Designing an antibody Fv against a virion protein

The target is a virion protein, or possibly one domain of it. The site combines strand surfaces with neighbouring loops, and offers aromatic side chains, exposed backbone and scattered charges.

Target sequence: MVELGYFSKTWVVDVTAASDVFANPGNGQTFMLRADRKIHIARSVDNNAEATTGDCLLLADEPASFAMEVGGSIAFILADGETDGKIFITQVN

Starting Fv: VH: QVQLQESGPGLVKPSQTLSLSCTVSGGSISDDDYVWSWIRQYPGKGLEWIGYILANGVTAYNPSLKSRITISQHTSENQFSLKLNSVTVADTAVYYCARGDYQYYLDGGNMIWGQGTMVTVSS VL: QSVLTQPPSASGSPGQSVTISCTGTSSDKRRIRYVSWYQHHPGKAPKLIISENNKRPSGVPDRFSGSKSGNTASLTVSGLQAEDEAEYYCSSRVSNRELVFGGGTKLTVL

Backbone model:
Amino acid sequence: MVELGYFSKTWVVDVTAASDVFANPGNGQTFMLRADRKIHIARSVDNNAEATTGDCLLLADEPASFAMEVGGSIAFILADGETDGKIFITQVN
Amino acid sequence: QVQLQESGPGLVKPSQTLSLSCTVSGGSISDDDYVWSWIRQYPGKGLEWIGYILANGVTAYNPSLKSRITISQHTSENQFSLKLNSVTVADTAVYYCARGDYQYYLDGGNMIWGQGTMVTVSS
Amino acid sequence: QSVLTQPPSASGSPGQSVTISCTGTSSDKRRIRYVSWYQHHPGKAPKLIISENNKRPSGVPDRFSGSKSGNTASLTVSGLQAEDEAEYYCSSRVSNRELVFGGGTKLTVL
Repeated sequence: MVELGYFSKTWVVDVTAASDVFANPGNGQTFMLRADRKIHIARSVDNNAEATTGDCLLLADEPASFAMEVGGSIAFILADGETDGKIFITQVN
Repeated sequence: QVQLQESGPGLVKPSQTLSLSCTVSGGSISDDDYVWSWIRQYPGKGLEWIGYILANGVTAYNPSLKSRITISQHTSENQFSLKLNSVTVADTAVYYCARGDYQYYLDGGNMIWGQGTMVTVSS
Repeated sequence: QSVLTQPPSASGSPGQSVTISCTGTSSDKRRIRYVSWYQHHPGKAPKLIISENNKRPSGVPDRFSGSKSGNTASLTVSGLQAEDEAEYYCSSRVSNRELVFGGGTKLTVL
């Protein structure tokens, strides 16, 4: 288990059947992600990440911690059979 | 209170590069809650989103203009800039800078706009 | 090409109601999300009047209301007043990296 710091801010973005990204907007490096749908995620060192249904699966409402460097992004796409949902991305200090 | 002010030449010749600056007061362009945006309005027509820059320099651009746009930040002056290459008379517009929230559900909801600056592209 | 289609004009008499539509494209990859509406008087900065389809920011009169059904958003201005004469724009994200605006509707108060 990774030790959690304080949660400083949360961004909310849509997740759909089309791949989309959340880009690191600042200098934070540790993030926690939760989606209200089953999704696939992929990380990139730049703002051109793309997710496919072959990428890492994240179950609905299960939080996942990840590192995202400055300039990096995380891409996401709905798993098959899911309806549009939301992703909650929290910076962890 | 956050305020934004556009500056730059009002007249640009065809094929040149349009360069605009946006000065932010009462807030910081390094605030990562926000996106720092450029939007334009054609004479007698609607608004067109040009692009944004995030606090750390990451950009996103309107796909129809992407090959001609550069948006940059100038943190020491608390400014961000727009360069639009190879302009034509079709780029004549009022150009606005704006601060928006990064979160999608506040899409344009808390946008704070500059006064706008008219740019005419003419020989 | 505009992703959001609005009628170019609308009109009504003082005290009446007017509804302005905003219709997104049928493209699944660029479906509209939450819709915002801006009021724009010439010579001034655009003003947000509706966000998240139907929410009024503080200071916006309750005679402005919004809704969205499927791929069409609507702005309704009831109890029309002379100062409501303006251009009205809808906007939406089609992705986290792309914001689009409608072509605008000129509202005339007769």

All structures and outcomes here are computed, and none is measured. Binder residues are marked VH or VL, unmarked residues are the target's, and numbering is sequential along each chain. Each step is compared with the parent sequence, the best design so far.

What does VH L54W + VL R97E do? The variant is far less likely to bind, by the model, which cannot place it reliably. In the parent, VH Leu54 rests against Pro25, while VL Arg97 lies along Val21 and hydrogen-bonds to the Asn47 backbone. Added bulk, reversed charge or both could be responsible.

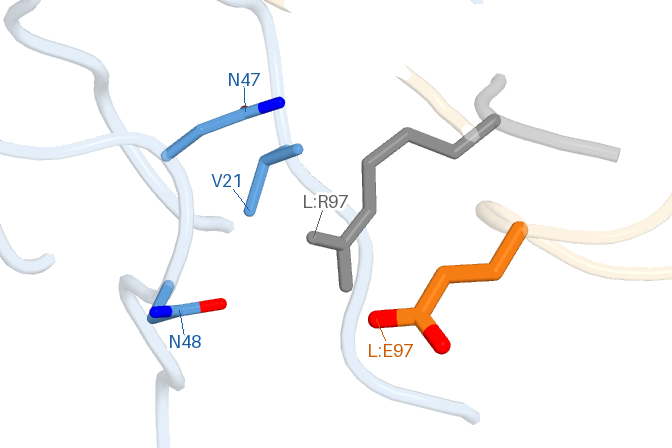
VL R97E overlaid on the parent's pose near Val21, Asn47 and Asn48, with the old side chain gray, the new one orange and target residues blue. In every panel, a dashed line is a polar contact in that particular model; only those that persist from model to model count as bonds in the text.

How does VH A55S + N56P fare? It is expected to hurt greatly, and no dependable pose emerges. VH Ala55 only grazes Pro25, but VH Asn56 hydrogen-bonds to the backbone of Asn24, Pro25 and Gly26. Proline has neither a side-chain amide nor a backbone NH, so it probably cannot maintain that network.

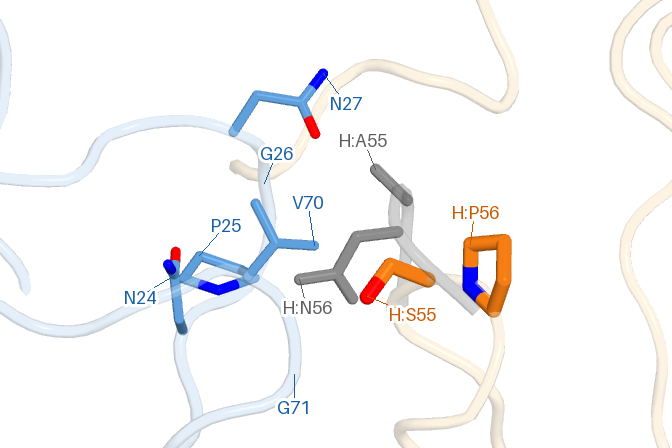
VH A55S + N56P overlaid on the parent's pose beside Asn24, Pro25 and Gly26.

What about VH N56F + T59L? Predicted binding again falls sharply, with no settled pose. Phenylalanine cannot make the side-chain hydrogen bonds of VH Asn56. VH Thr59 bonds to Asn47 through its backbone, which leucine could in principle also do, but the substitutions are not tested apart.

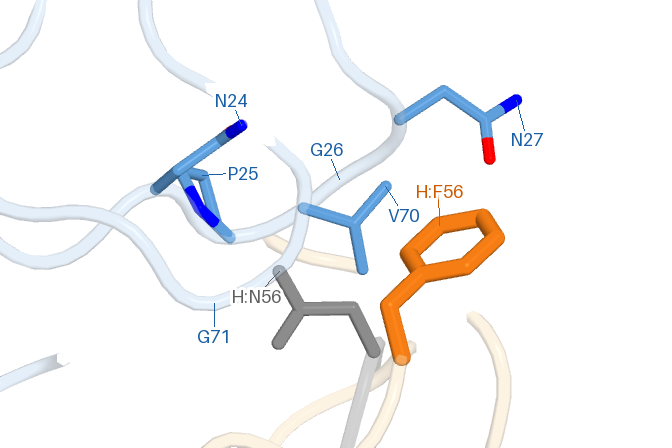
VH N56F beside Asn24, Pro25 and Gly26.

Does VH L54D + VL Y34Q change the picture? The model finds binding much less likely. VH position 54 lets go of Pro25, and VL position 34 loses its faint contact with Lys86. The pose shifts, and VH Asn56 gives up its bond to Asn24. A carboxylate is plausibly a poor partner for proline's nonpolar ring.

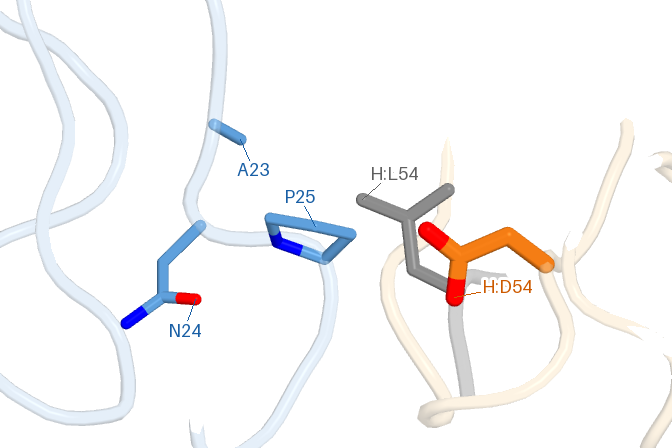
VH L54D near Ala23, Asn24 and Pro25.

What follows from VH V58I + VL R33Y? The pair is expected to hurt. VH Ile58 keeps the contact with Asn47 and adds Ala23 and Gly71. VL Tyr33 touches Thr16 and hydrogen-bonds to Asp84, but arginine's salt bridge to Asp14 is gone. The lost charge pairing may outweigh the wider contact.

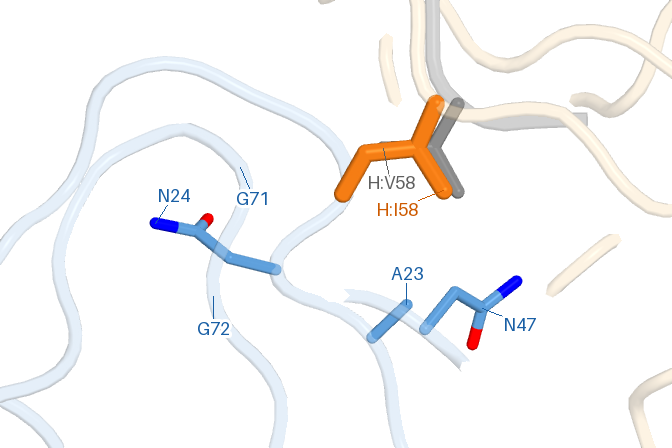
VH V58I among Ala23, Asn47 and Gly71.

Where does VH L54W + Y102M lead? This variant is less likely to bind, by the model. VH Tyr102 fits against Trp11, Phe22 and Pro25 and hydrogen-bonds to the Ala23 backbone, whereas methionine merely brushes Trp11. VH Trp54 reaches the same three rings, apparently without making up the loss, and VH Asn56 loses its bond to Asn24.

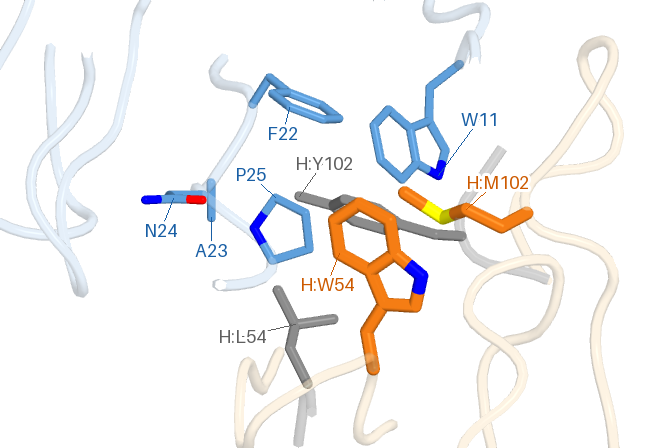
VH L54W + Y102M by Trp11, Phe22 and Pro25.

How does the model judge VH D32W + VL S95R? It predicts a large setback. VH Asp32 forms a salt bridge with Lys9 and touches Pro25, while the uncharged tryptophan lies against Gly26 and Gln91 instead. VL position 95 only swaps a glancing contact with Asp20 for one with Ala18, so the missing bridge is the likelier cause.

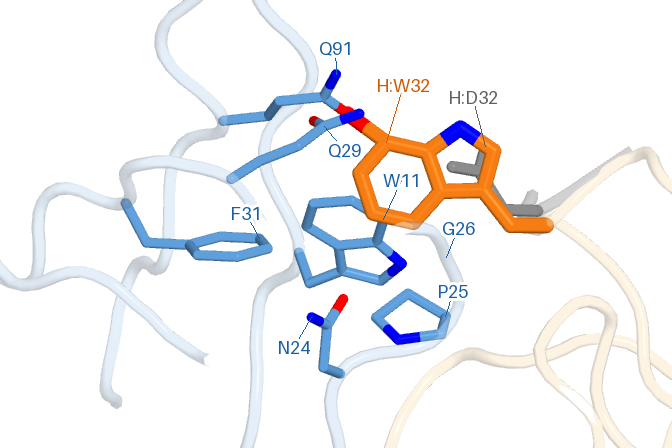
VH D32W near Pro25, Gly26 and Gln91.

What comes of VH D107Y + VL R97K? The pair is expected to help, and both substitutions enter the parent sequence. VL Lys97 retains the Val21 contact and the bond to the Asn47 backbone, settles against Asn47 and adds a hydrogen bond to Asn48. VH Tyr107 skims Val21 and Ala23, where aspartate had no lasting contact. This step alone cannot divide the credit.

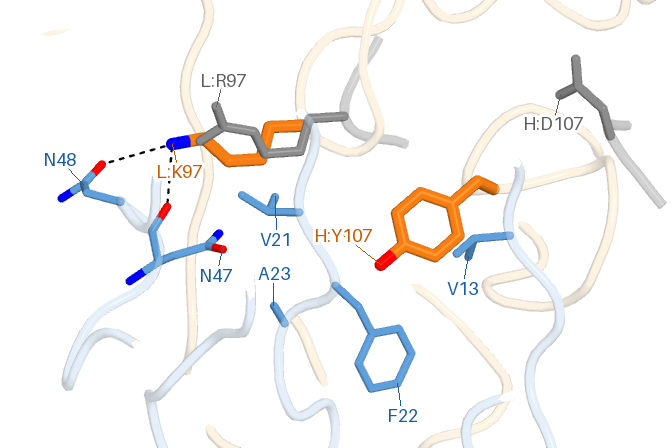
VH D107Y + VL R97K near Val21, Ala23, Asn47 and Asn48.

What is the effect of VL R31A + R33G? Binding becomes less likely, by the model. In this parent, VL Arg31 pairs with Asp84 and VL Arg33 with Asp20. Both salt bridges vanish, leaving only a light touch from VL Gly33 on Asp14. This acidic patch appears to favor positive partners.

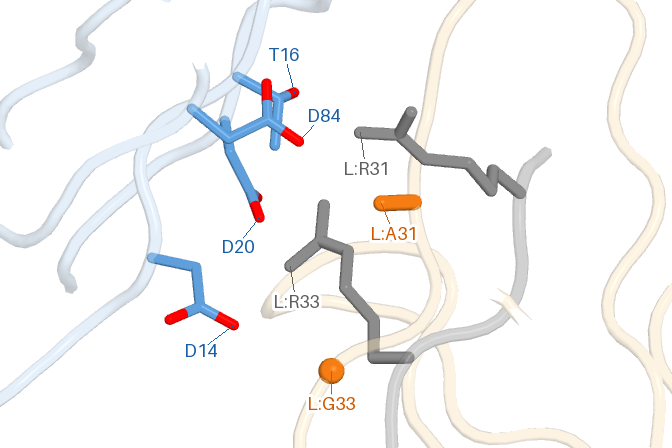
VL R31A + R33G facing Asp14, Asp20 and Asp84.

And VH N56D + Y102W? It is expected to hurt badly, and the model finds no trustworthy pose. Aspartate lacks the NH2 donor that VH Asn56 offers the Asn24–Gly26 loop. Tryptophan is bulkier than VH Tyr102 and has no hydroxyl to offer the Ala23 backbone. Either change might disturb the fit.

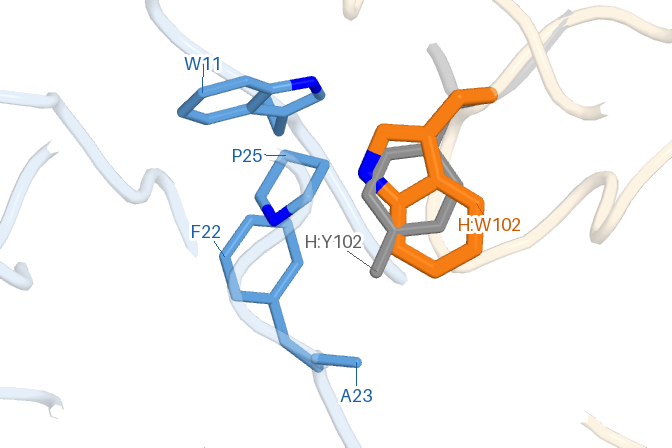
VH Y102W overlaid on the parent's pose by Trp11, Phe22, Ala23 and Pro25.

What does VL R93K do by itself? The design is more likely to bind, by the model, and becomes the parent sequence. The arginine makes no steady target contact, and the lysine only just reaches Asp20. Elsewhere, VH Gln103 gains a bond to the Val12 backbone and VL Arg33 a salt bridge to Asp84, so the benefit may be indirect.

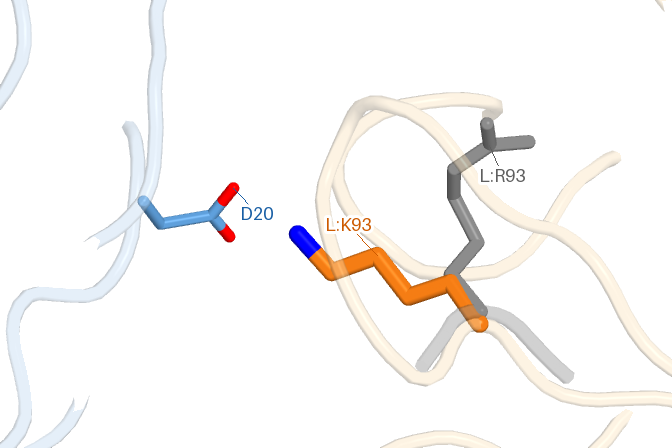
VL R93K near Asp20.

How does VH L54N + A60V turn out? The model expects it to hurt considerably. VH Asn54 replaces leucine's nonpolar contact on Pro25 with a hydrogen bond to that residue's backbone, and VH position 60 loses its slight contact with Asn47. The pose moves, breaking the bonds from VH Tyr52 to Asn47 and VH Asn56 to Asn24. As with aspartate, a polar side chain at VH 54 may fail to hold the loop in place.

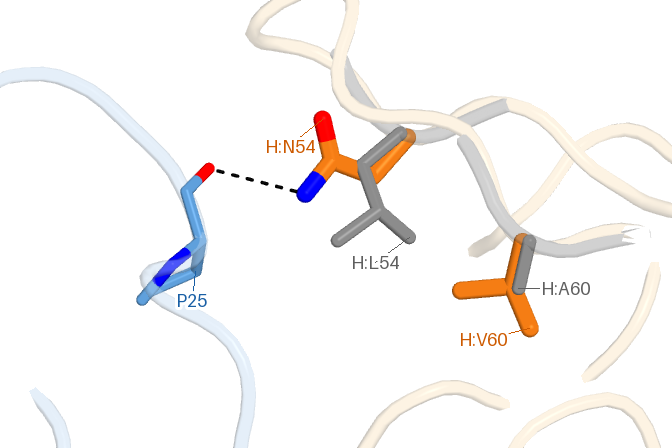
VH L54N + A60V with Pro25 drawn, the parent binder overlaid on the new pose.

What happens with VH N56D alone? Predicted binding declines. Aspartate still lies against Pro25, Gly26 and Val70 and finds backbone bonds to Pro25 and Gly71, but those to Asn24 and Gly26 disappear. The shapes are similar, so the amide's chemistry seems to matter.

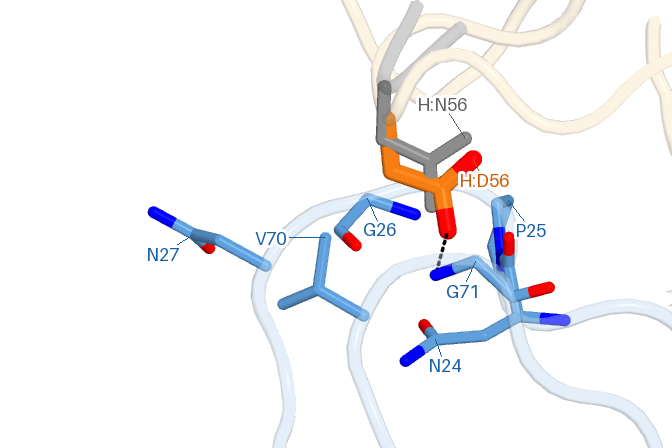
VH N56D among Asn24, Pro25, Gly26, Val70 and Gly71.

And VH Y102V alone? It is expected to hurt. Valine keeps the Trp11 contact but reaches neither Phe22, Pro25 nor the Ala23 backbone. With the methionine and tryptophan variants, this suggests that tyrosine's particular combination of ring and hydroxyl suits the spot.

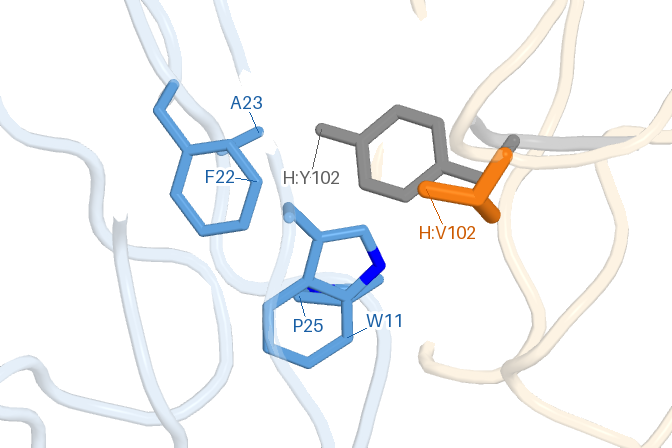
VH Y102V by Trp11, Phe22, Ala23 and Pro25.

What does VH Y105W + L106F bring? Binding is more likely, by the model, and both substitutions are carried forward. VH Phe106 meets Trp11, Val13 and Phe22 just as leucine does, though a ring may fill this hydrophobic patch better. VH position 105 has no stable contact before or after, while VH Tyr107 gains a bond to the Val12 backbone. Neither substitution can be credited alone.

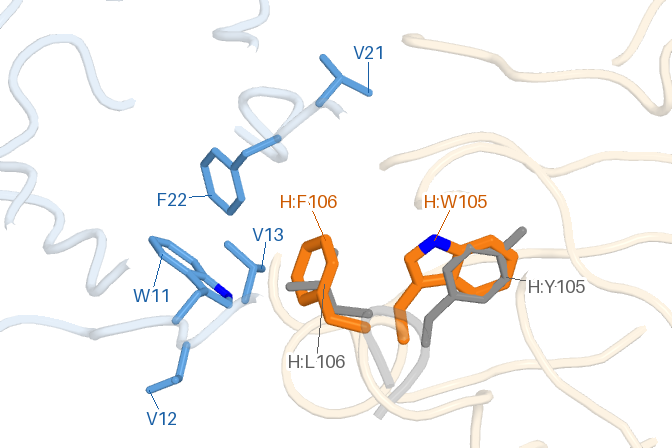
VH Y105W + L106F near Trp11, Val12, Val13 and Phe22.

What if VL K97R restores the original arginine? The reversal is expected to hurt, which supports lysine here. Yet arginine makes the same contacts with Val21, Asn47 and Asn48, and only the neighbouring VL Asn96 loses touch with Val21. The contacts do little to explain this preference.

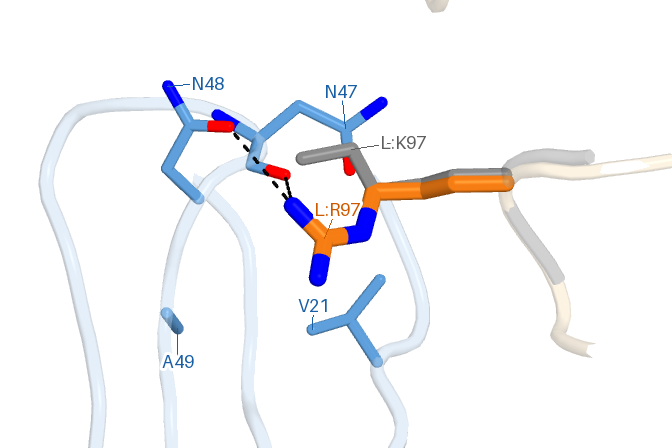
VL K97R beside Val21, Asn47 and Asn48.

How does VH D32Q + N56I compare? The model rates it far less likely to bind. VH Gln32 stays against Gly26 but loses Pro25 and the Lys9 salt bridge. VH Ile56 touches Gly26 and Val70 without any of asparagine's hydrogen bonds, and VH Leu54 comes away from Pro25. Nonpolar contact seems a poor replacement for these polar anchors.

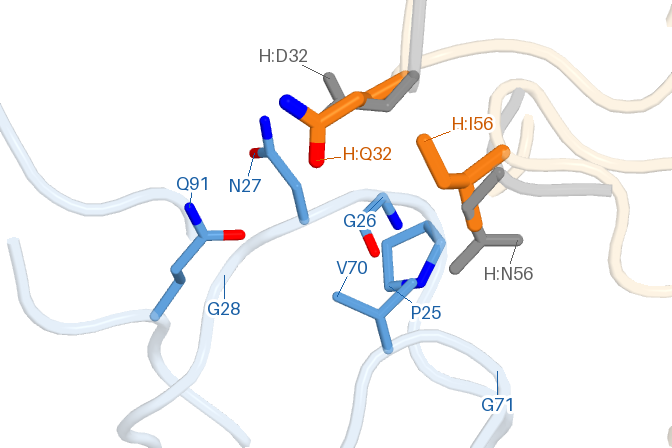
VH D32Q + N56I around Pro25, Gly26 and Val70.

What results from VH L54F + Y107L? A steep drop in binding is predicted. VH Phe54 keeps Pro25 and adds Ala23, but VH Leu107 loses tyrosine's contact and backbone hydrogen bond with Val12. VH Phe106 also parts from Trp11. A loosened hold on that strand is a plausible cause, though the larger ring at VH 54 may contribute.

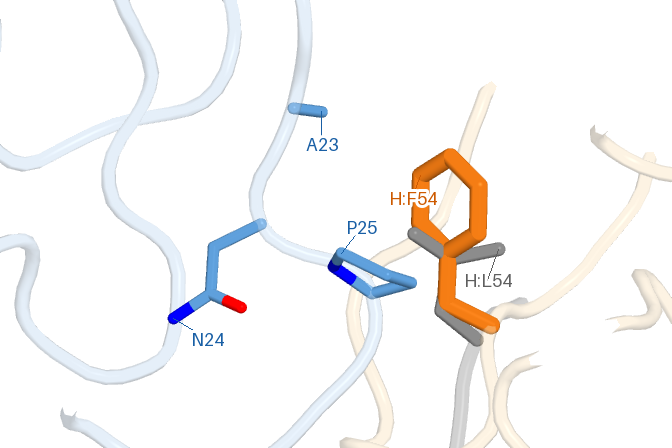
VH L54F near Ala23, Asn24 and Pro25.

The best design overall carries VH Y105W + L106F + D107Y and VL R93K + R97K. By the model, it is far more likely to bind than the starting Fv, and its interface is predicted with confidence.

Final Fv: VH: QVQLQESGPGLVKPSQTLSLSCTVSGGSISDDDYVWSWIRQYPGKGLEWIGYILANGVTAYNPSLKSRITISQHTSENQFSLKLNSVTVADTAVYYCARGDYQYWFYGGNMIWGQGTMVTVSS VL: QSVLTQPPSASGSPGQSVTISCTGTSSDKRRIRYVSWYQHHPGKAPKLIISENNKRPSGVPDRFSGSKSGNTASLTVSGLQAEDEAEYYCSSKVSNKELVFGGGTKLTVL

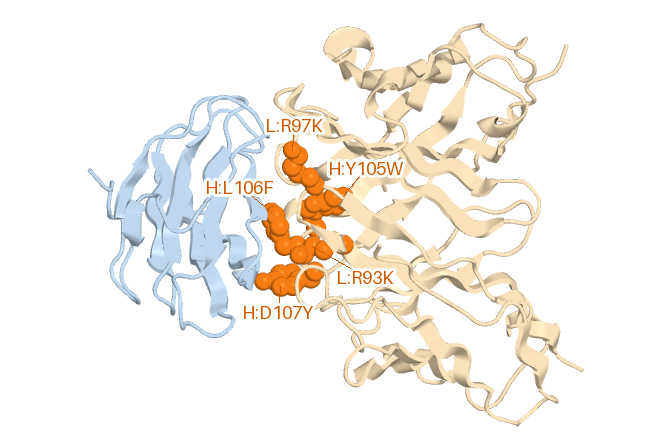
The final complex, with the target pale blue, the binder pale orange and side chains that differ from the start as orange spheres.

The predictions favor aromatic cover over the target's hydrophobic patch: VH Tyr102 against Trp11, Phe22 and Pro25, VH Phe106 against Trp11, Val13 and Phe22, and VH Tyr107 along Val12. At the Asn24–Gly26 loop they favor the neutral amide of VH Asn56 bonding to backbone, with the moderately sized, nonpolar VH Leu54 on Pro25.

Around this centre they favor matched charges, with VH Asp32 and Asp33 at Lys9 and VL Arg33 at Asp14 and Asp84. Lysine is preferred to arginine at VL 93, near Asp20, and at VL 97, beside Asn47 and Asn48. The changes to avoid, many seen only in pairs, are replacing VH Asn56 or Tyr102, putting polar or bulky residues at VH 54, shrinking VH Tyr107, and trading salt bridges for uncharged contact.